Tuning a minibinder against a CGNR zinc finger protein

The binder covers a surface made of helices, a short strand and neighbouring loops on a zinc finger CGNR domain-containing protein from Actinomycetes. The target's helices offer leucines flanked by charged side chains, while its strand offers a backbone edge that pairs with the third strand of the 74-residue binder. Every structure and outcome here comes from computation, with nothing measured.

Target sequence: MIDEEELLLGVLNTAPLNGGHPEEHLTGERGADLARTLGGTGSPEELEQLRRVRDALQSLIRGRTETLGALQQVMDEVHMVGTVTPGGLSWSLAAPDDVRLAAQVIQAWSAVSQRLPGRLRACANEECNLYLIDHTRPGTAKWCSMATCGNRMKARAHAARRRSRSR

Starting binder: MREKAYDIIRRNYSEEAAEELKRRAEEAGIDVEDVEAKSRPGLLMLYSPDRIMVILGDPNNKKLLRNALALMFQ

In silico complex, binder last:
Amino acid sequence: MIDEEELLLGVLNTAPLNGGHPEEHLTGERGADLARTLGGTGSPEELEQLRRVRDALQSLIRGRTETLGALQQVMDEVHMVGTVTPGGLSWSLAAPDDVRLAAQVIQAWSAVSQRLPGRLRACANEECNLYLIDHTRPGTAKWCSMATCGNRMKARAHAARRRSRSR
Amino acid sequence: MREKAYDIIRRNYSEEAAEELKRRAEEAGIDVEDVEAKSRPGLLMLYSPDRIMVILGDPNNKKLLRNALALMFQ
């Protein structure tokens, strides 16, 4: 079973940049196979909804809010169904088959953002379009010592110098 | 089921890529044995004590893997 963080990142990272060119992976049979791996139907309509949600969420993560309407359009086709059992009330998402996975991605984004505020991050490198979820606790990182931070700073500086020299 | 990321990357990509994972983890102060992964059709999921990364699992896209590792351990 794919959890919320895996679903969210699995969709967010389907348009990596290669030499400044977006590579669209939510297309064709490979895109359909990927969507089915994530729990969807793999239909062309589902892939279009996933691309729309992905692009809108990427914009939101980068601080732009003009894409909220795209997310709302997906959720307009969705409602919650309560099921009463002897064990209690259970809520489930009801949506058309081709919309359900896209809506689940929006739910995953909302849940991750609430549980881990500020931890869903975009790569600052303009030559990639990748996202990650940072589980480092503020002020409690066991390996975020001066030695660990210094090693990362040295590694980044060393890599930059190597690229300059290997011209 | 999660496995050691080193083993999955060596098997699915190359020993060179697995050594890059090890080098980046060491540079970040992370024991490479604590980095885990899952492989699903079309997806590679990476877990460290600090971060979760999920990318397309195409063995022929070594640049994507390299970029993901750089982001994960920066």

Each trial makes a change to the template, meaning the best design so far.

1. Binder Leu64, in the third helix, rests against target Pro16 and Leu130. Would L64F make the binder better? Prediction: Probably not; it looks far worse. The phenylalanine keeps target Pro16 but loses Leu130, and binder Asp50 loses its salt bridge to target Arg152. The ring may be too large to sit between the two target loops as leucine does. Leu64 stays.

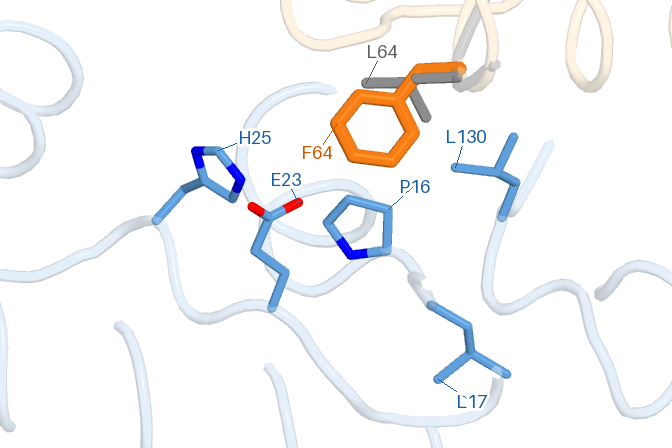
L64F beside target Pro16 and Leu130, with the old side chain in gray, the new one in orange and target residues in blue. These views use one predicted model apiece and draw its polar contacts as dashes; the description keeps to bonds found in a majority of the models.

2. Binder Arg51, in the third strand, touches target Leu132 and forms a salt bridge with target Asp134. If we introduce R51G, should we expect the binder to improve? Prediction: No, expect a decline. The binder shifts, and glycine makes a backbone hydrogen bond to target His135, but the arginine's contacts vanish, as does the bridge from binder Asp50 to target Arg152. Glycine probably also loosens the strand. The template keeps Arg51.

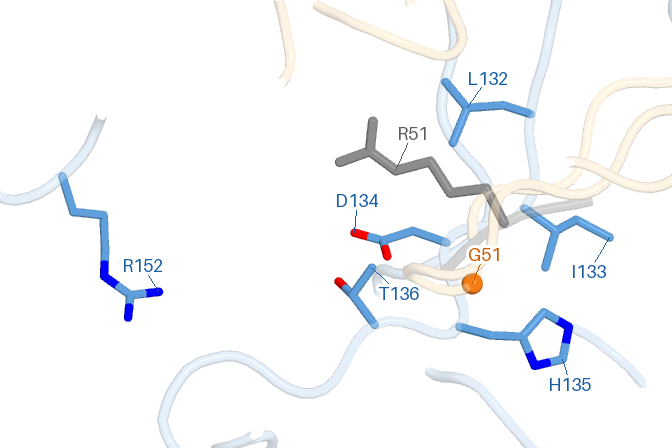
R51G with target Leu132, Asp134, His135 and Arg152.

3. Binder Leu56, further along that strand, lies against target His25. Is binding lost with L56N? Prediction: No, the modelled binding improves. Asparagine still touches target His25, and the binder settles into a shifted pose. The bridge from binder Asp50 to target Arg152 disappears here too, so it seems dispensable. No new contact explains the gain, though a smaller or more polar side chain may fit more easily. L56N joins the template.

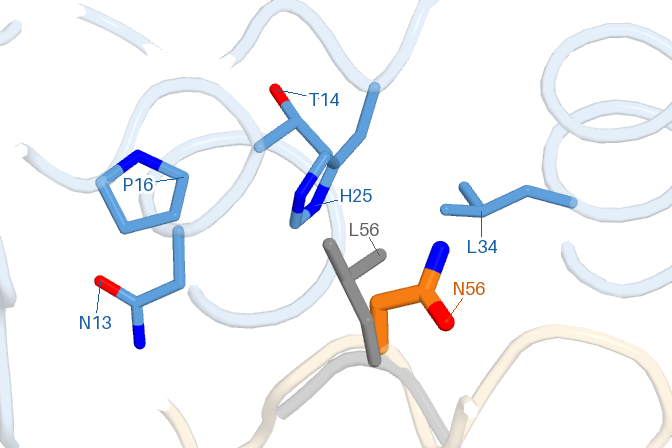
L56N with target Asn13, Thr14, His25 and Leu34.

4. Binder Lys38, in the first strand, forms a salt bridge with target Glu6. Would K38Y make the binder better? Prediction: Probably not; it looks worse. Tyrosine finds no lasting partner on the target. The lost charge pair is the likely cost, and added packing between binder Asp58 and target Arg30 does not make up for it. Lys38 stays.

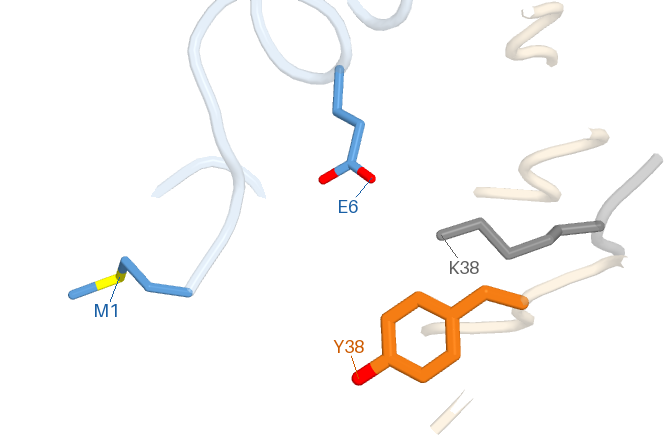
K38Y with target Met1 and Glu6.

5. Binder Gly42, in the loop between the first two strands, only grazes target Leu34. Should we expect an improvement from G42L? Prediction: No, expect a steep decline. Leucine reaches target Arg30 and Leu34, but the pose moves. The loop may need glycine's backbone freedom, or the added bulk may push the binder out of place. The change is dropped.

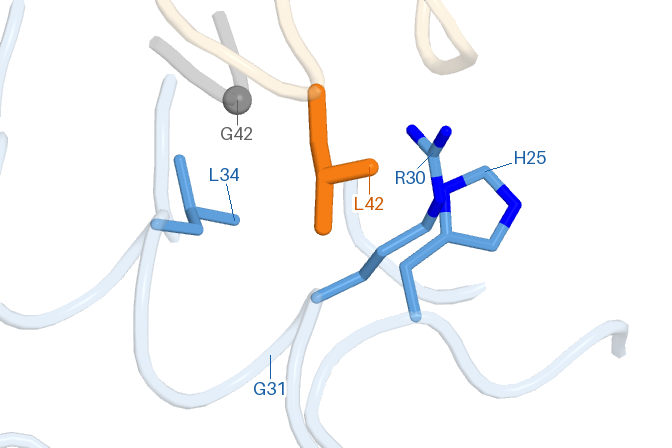
G42L with target Arg30 and Leu34.

6. Binder Asp50, in the loop before the third strand, makes backbone hydrogen bonds with target His135 and Thr136. Is binding lost with D50Y? Prediction: No, a gain is expected. The pose shifts, and tyrosine keeps only the bond to target His135. Binder Arg40 also loses contact with target Thr37, and binder Leu71 with target Leu132. These contacts do not explain the improvement, although the aspartate, already without its salt bridge, may have little to contribute. The template now carries D50Y+L56N.

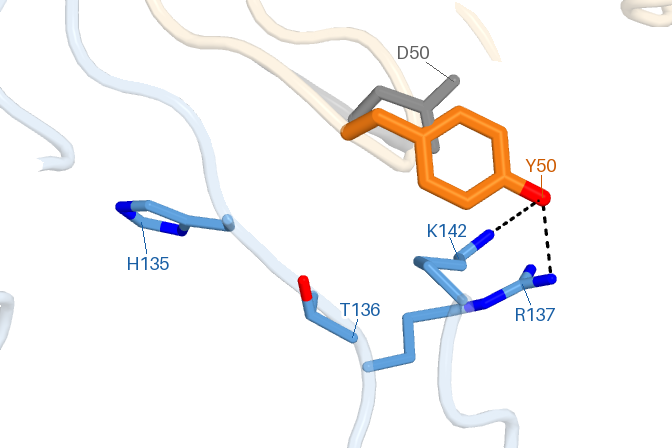
D50Y with target His135 and Thr136.

7. Binder Leu71, in the third helix, sits against target Cys123 and Leu130. Would L71F make the binder better? Prediction: Probably not; it looks worse. The ring keeps those partners and adds target Ala122, Tyr131 and Leu132, yet binder Met53 loses its contact with target Leu130. The larger side chain may gain its reach at the expense of neighbouring packing. Leu71 stays.

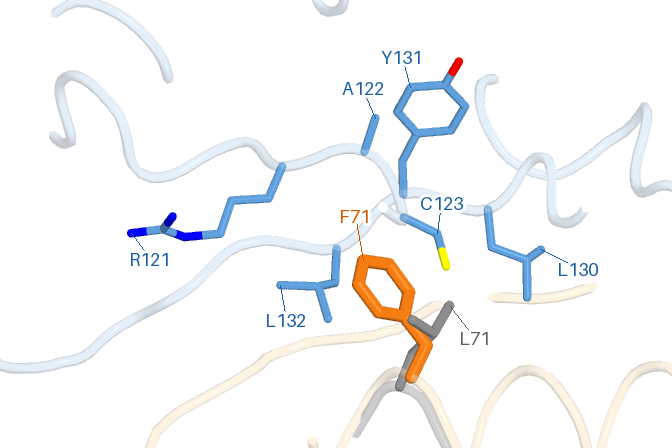
L71F with target Ala122, Cys123 and Leu130 to Leu132, the old binder overlaid on the new pose.

8. Binder Leu71 thus still meets target Cys123 and Leu130. If we introduce L71V, should we expect the binder to improve? Prediction: No, expect a large decline. Valine touches only target Cys123, and binder Met53 again parts from target Leu130. With valine apparently too short and phenylalanine too bulky, this patch seems to select for leucine's size and shape. The template is unchanged.

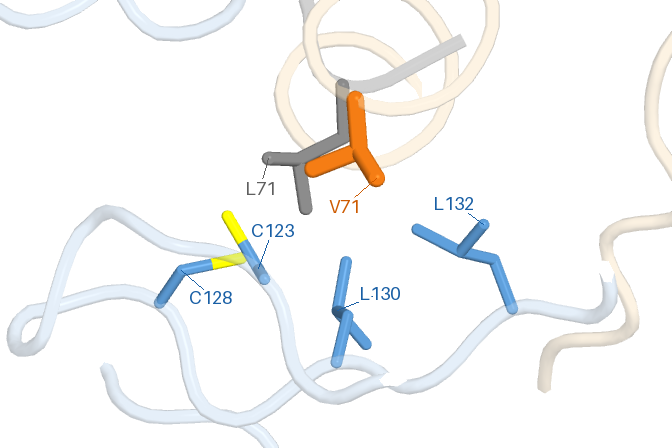
L71V with target Cys123, Cys128, Leu130 and Leu132.

9. Binder Lys38 still pairs with target Glu6. Is binding lost with K38R? Prediction: Yes, predicted binding declines. Arginine preserves the salt bridge and binder Arg40 regains target Thr37, so the contacts alone do not account for the result. The pose does shift, suggesting that lysine's geometry matters as well as its charge. Lysine is retained.

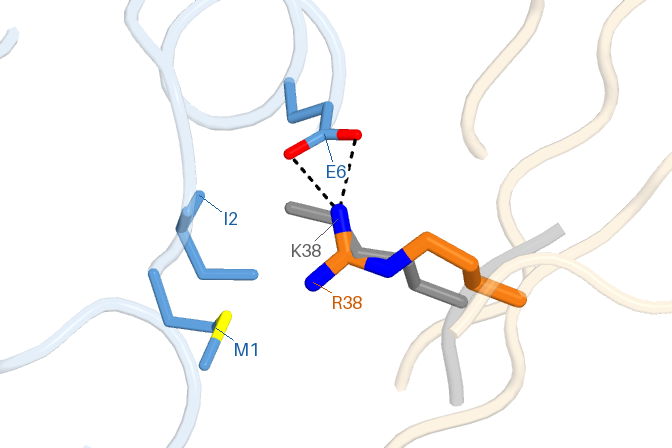
K38R with target Met1, Ile2 and Glu6.

10. Binder Pro49, in the loop between the second and third strands, has no persistent contact with the target. Would P49R make the binder better? Prediction: Probably not; it looks much worse. The variant cannot be placed reliably on the target, leaving no new contacts to interpret. Proline may shape the turn that presents the third strand, a job that needs no direct contact. Pro49 stays.

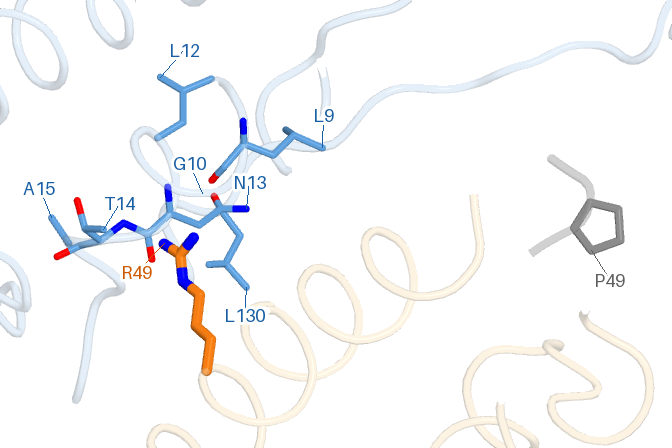
P49R overlaid on the earlier design's pose, with target Leu9, Asn13 and Leu130.

11. Binder Arg51 still lies along target Leu132 and pairs with target Asp134. Should we expect R51I to improve the binder? Prediction: No, expect a severe decline. No dependable bound arrangement emerges. Isoleucine generally suits strands and offers hydrophobic surface, but like glycine it cannot form the salt bridge, which points to that charge pair as important. The template keeps arginine.

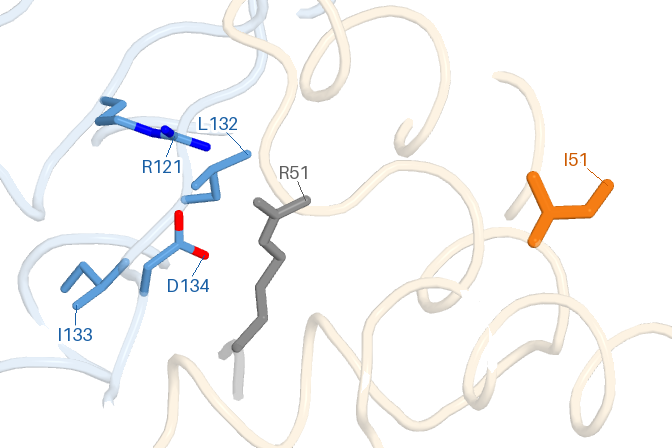
R51I overlaid on the earlier design's pose, with target Leu132 and Asp134.

12. Binder Asn56 touches target His25. Is binding lost with N56P? Prediction: No, binding is predicted to strengthen. Proline nestles among target Asn13, Thr14, His25 and Leu34, and binder Arg40 again meets target Thr37. The compact ring probably fills this recess, and may also stiffen the binder's backbone. Pro56 is carried forward alongside Tyr50.

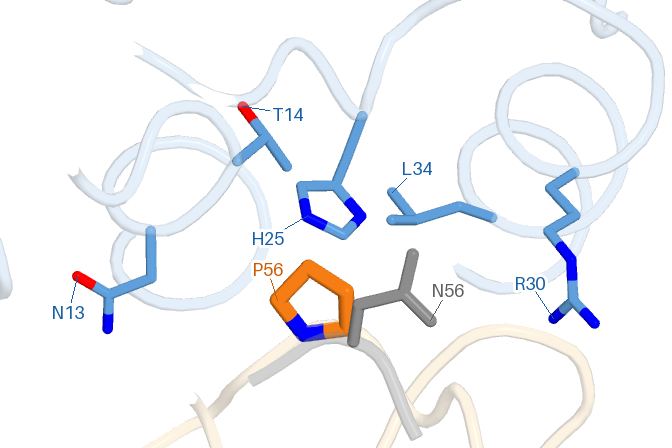
N56P with target Asn13, Thr14, His25 and Leu34.

13. In this template, binder Leu64 still spans target Pro16 and Leu130. Would L64I make the binder better? Prediction: Probably not; it looks worse. Isoleucine touches target Pro16 and His25 but leaves Leu130. Binder Tyr50, Met53 and Leu71 pick up contacts without rescuing the design. Both replacements tried here give up target Leu130, so reaching it is plausibly leucine's advantage. Leu64 stays.

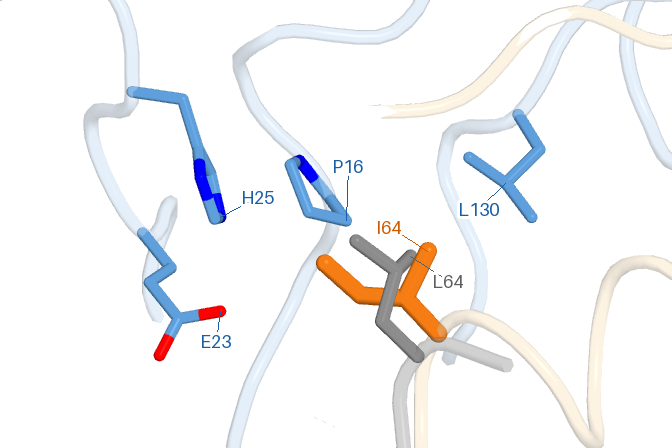
L64I with target Pro16, His25 and Leu130.

14. Binder Val54, in the third strand, presses against target Leu9 and Gly10, and its backbone hydrogen bonds to target Asn13. If we introduce V54R, should we expect an improvement? Prediction: No, expect a sharp decline. The modelled complex becomes too uncertain to read. A long, charged side chain probably cannot fit where the strand lies so close to a nonpolar part of the target helix. Val54 remains.

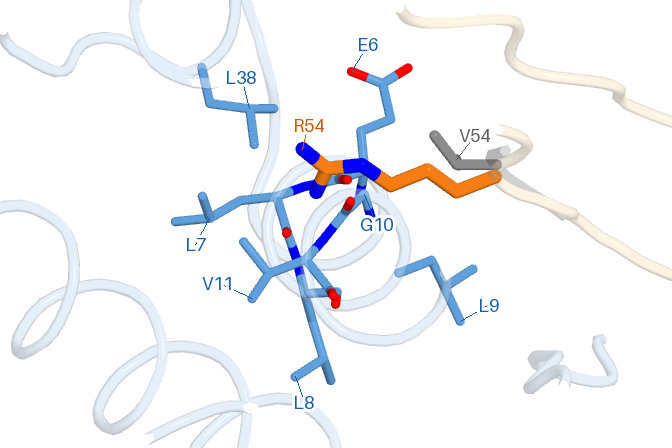
V54R overlaid on the earlier design's pose, with target Glu6, Leu9, Gly10 and Leu38.

15. Binder Pro56 sits among target Asn13, Thr14, His25 and Leu34. Is binding lost with P56I? Prediction: Yes, computed binding falls heavily. The variant has no trustworthy placement on the target. Since asparagine outdoes leucine here, and proline outdoes asparagine, the site appears to reward compactness more than hydrophobic bulk. Proline is kept.

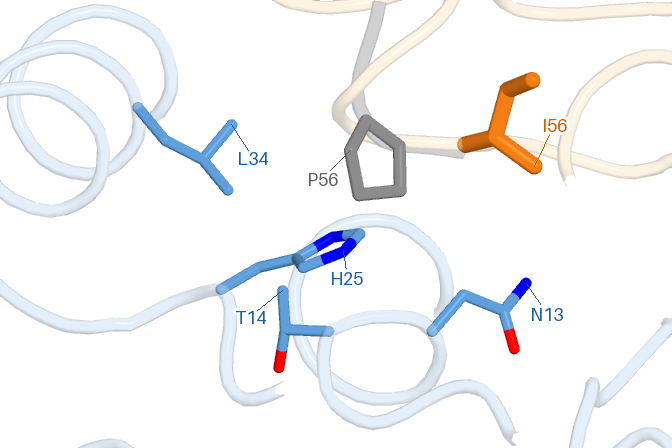
P56I with target Asn13, Thr14, His25 and Leu34.

16. Binder Pro41, in the loop after the first strand, hydrogen bonds through its backbone to target Thr37. Would P41H make the binder better? Prediction: Probably not; it looks far worse. Histidine keeps that bond, but packing changes elsewhere: binder Ile52 trades target Ile133 for His135, binder Pro56 leaves target Asn13, and binder Asp58 no longer lies snugly against target Arg30. Proline's rigidity may help align the whole sheet. Pro41 stays.

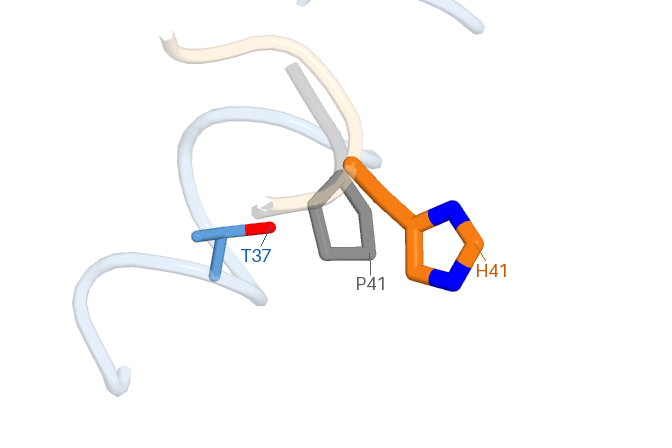
P41H with target Thr37.

The best design is the one from trial 12, which differs from the start by D50Y+L56P. It is predicted to be far better than the starting binder, and its interface is modelled with confidence.

Final binder: MREKAYDIIRRNYSEEAAEELKRRAEEAGIDVEDVEAKSRPGLLMLYSPYRIMVIPGDPNNKKLLRNALALMFQ

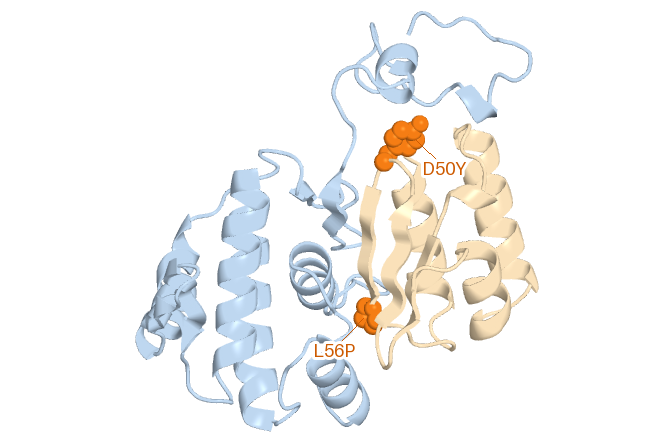
The final complex, with the target in pale blue, the binder in pale orange and the changed binder side chains, Tyr50 and Pro56, as orange spheres.

The predictions favor a binder whose third strand follows the target closely. That means arginine at 51 for target Asp134, Ile52 pairing its backbone with target Ile133, a small hydrophobic valine at 54 against target Leu9 and Gly10, and a compact proline at 56 beside target His25. Just before this strand, tyrosine is preferred to aspartate at 50, for unclear reasons. On one flank, binder leucines 64 and 71 both reach target Leu130. On the other, binder Lys38 pairs with target Glu6, while binder Leu43, Met45 and Tyr47, never varied here, cover the target's helices.

The predictions disfavor removing the positive charges at binder positions 38 and 51, putting arginine at 54 or a bulky aliphatic side chain at 56, and replacing the binder's loop residues Pro41, Gly42 and Pro49. Even conservative changes at binder positions 38, 64 and 71 fare worse, so this surface appears to want a close fit of shape more than extra contacts.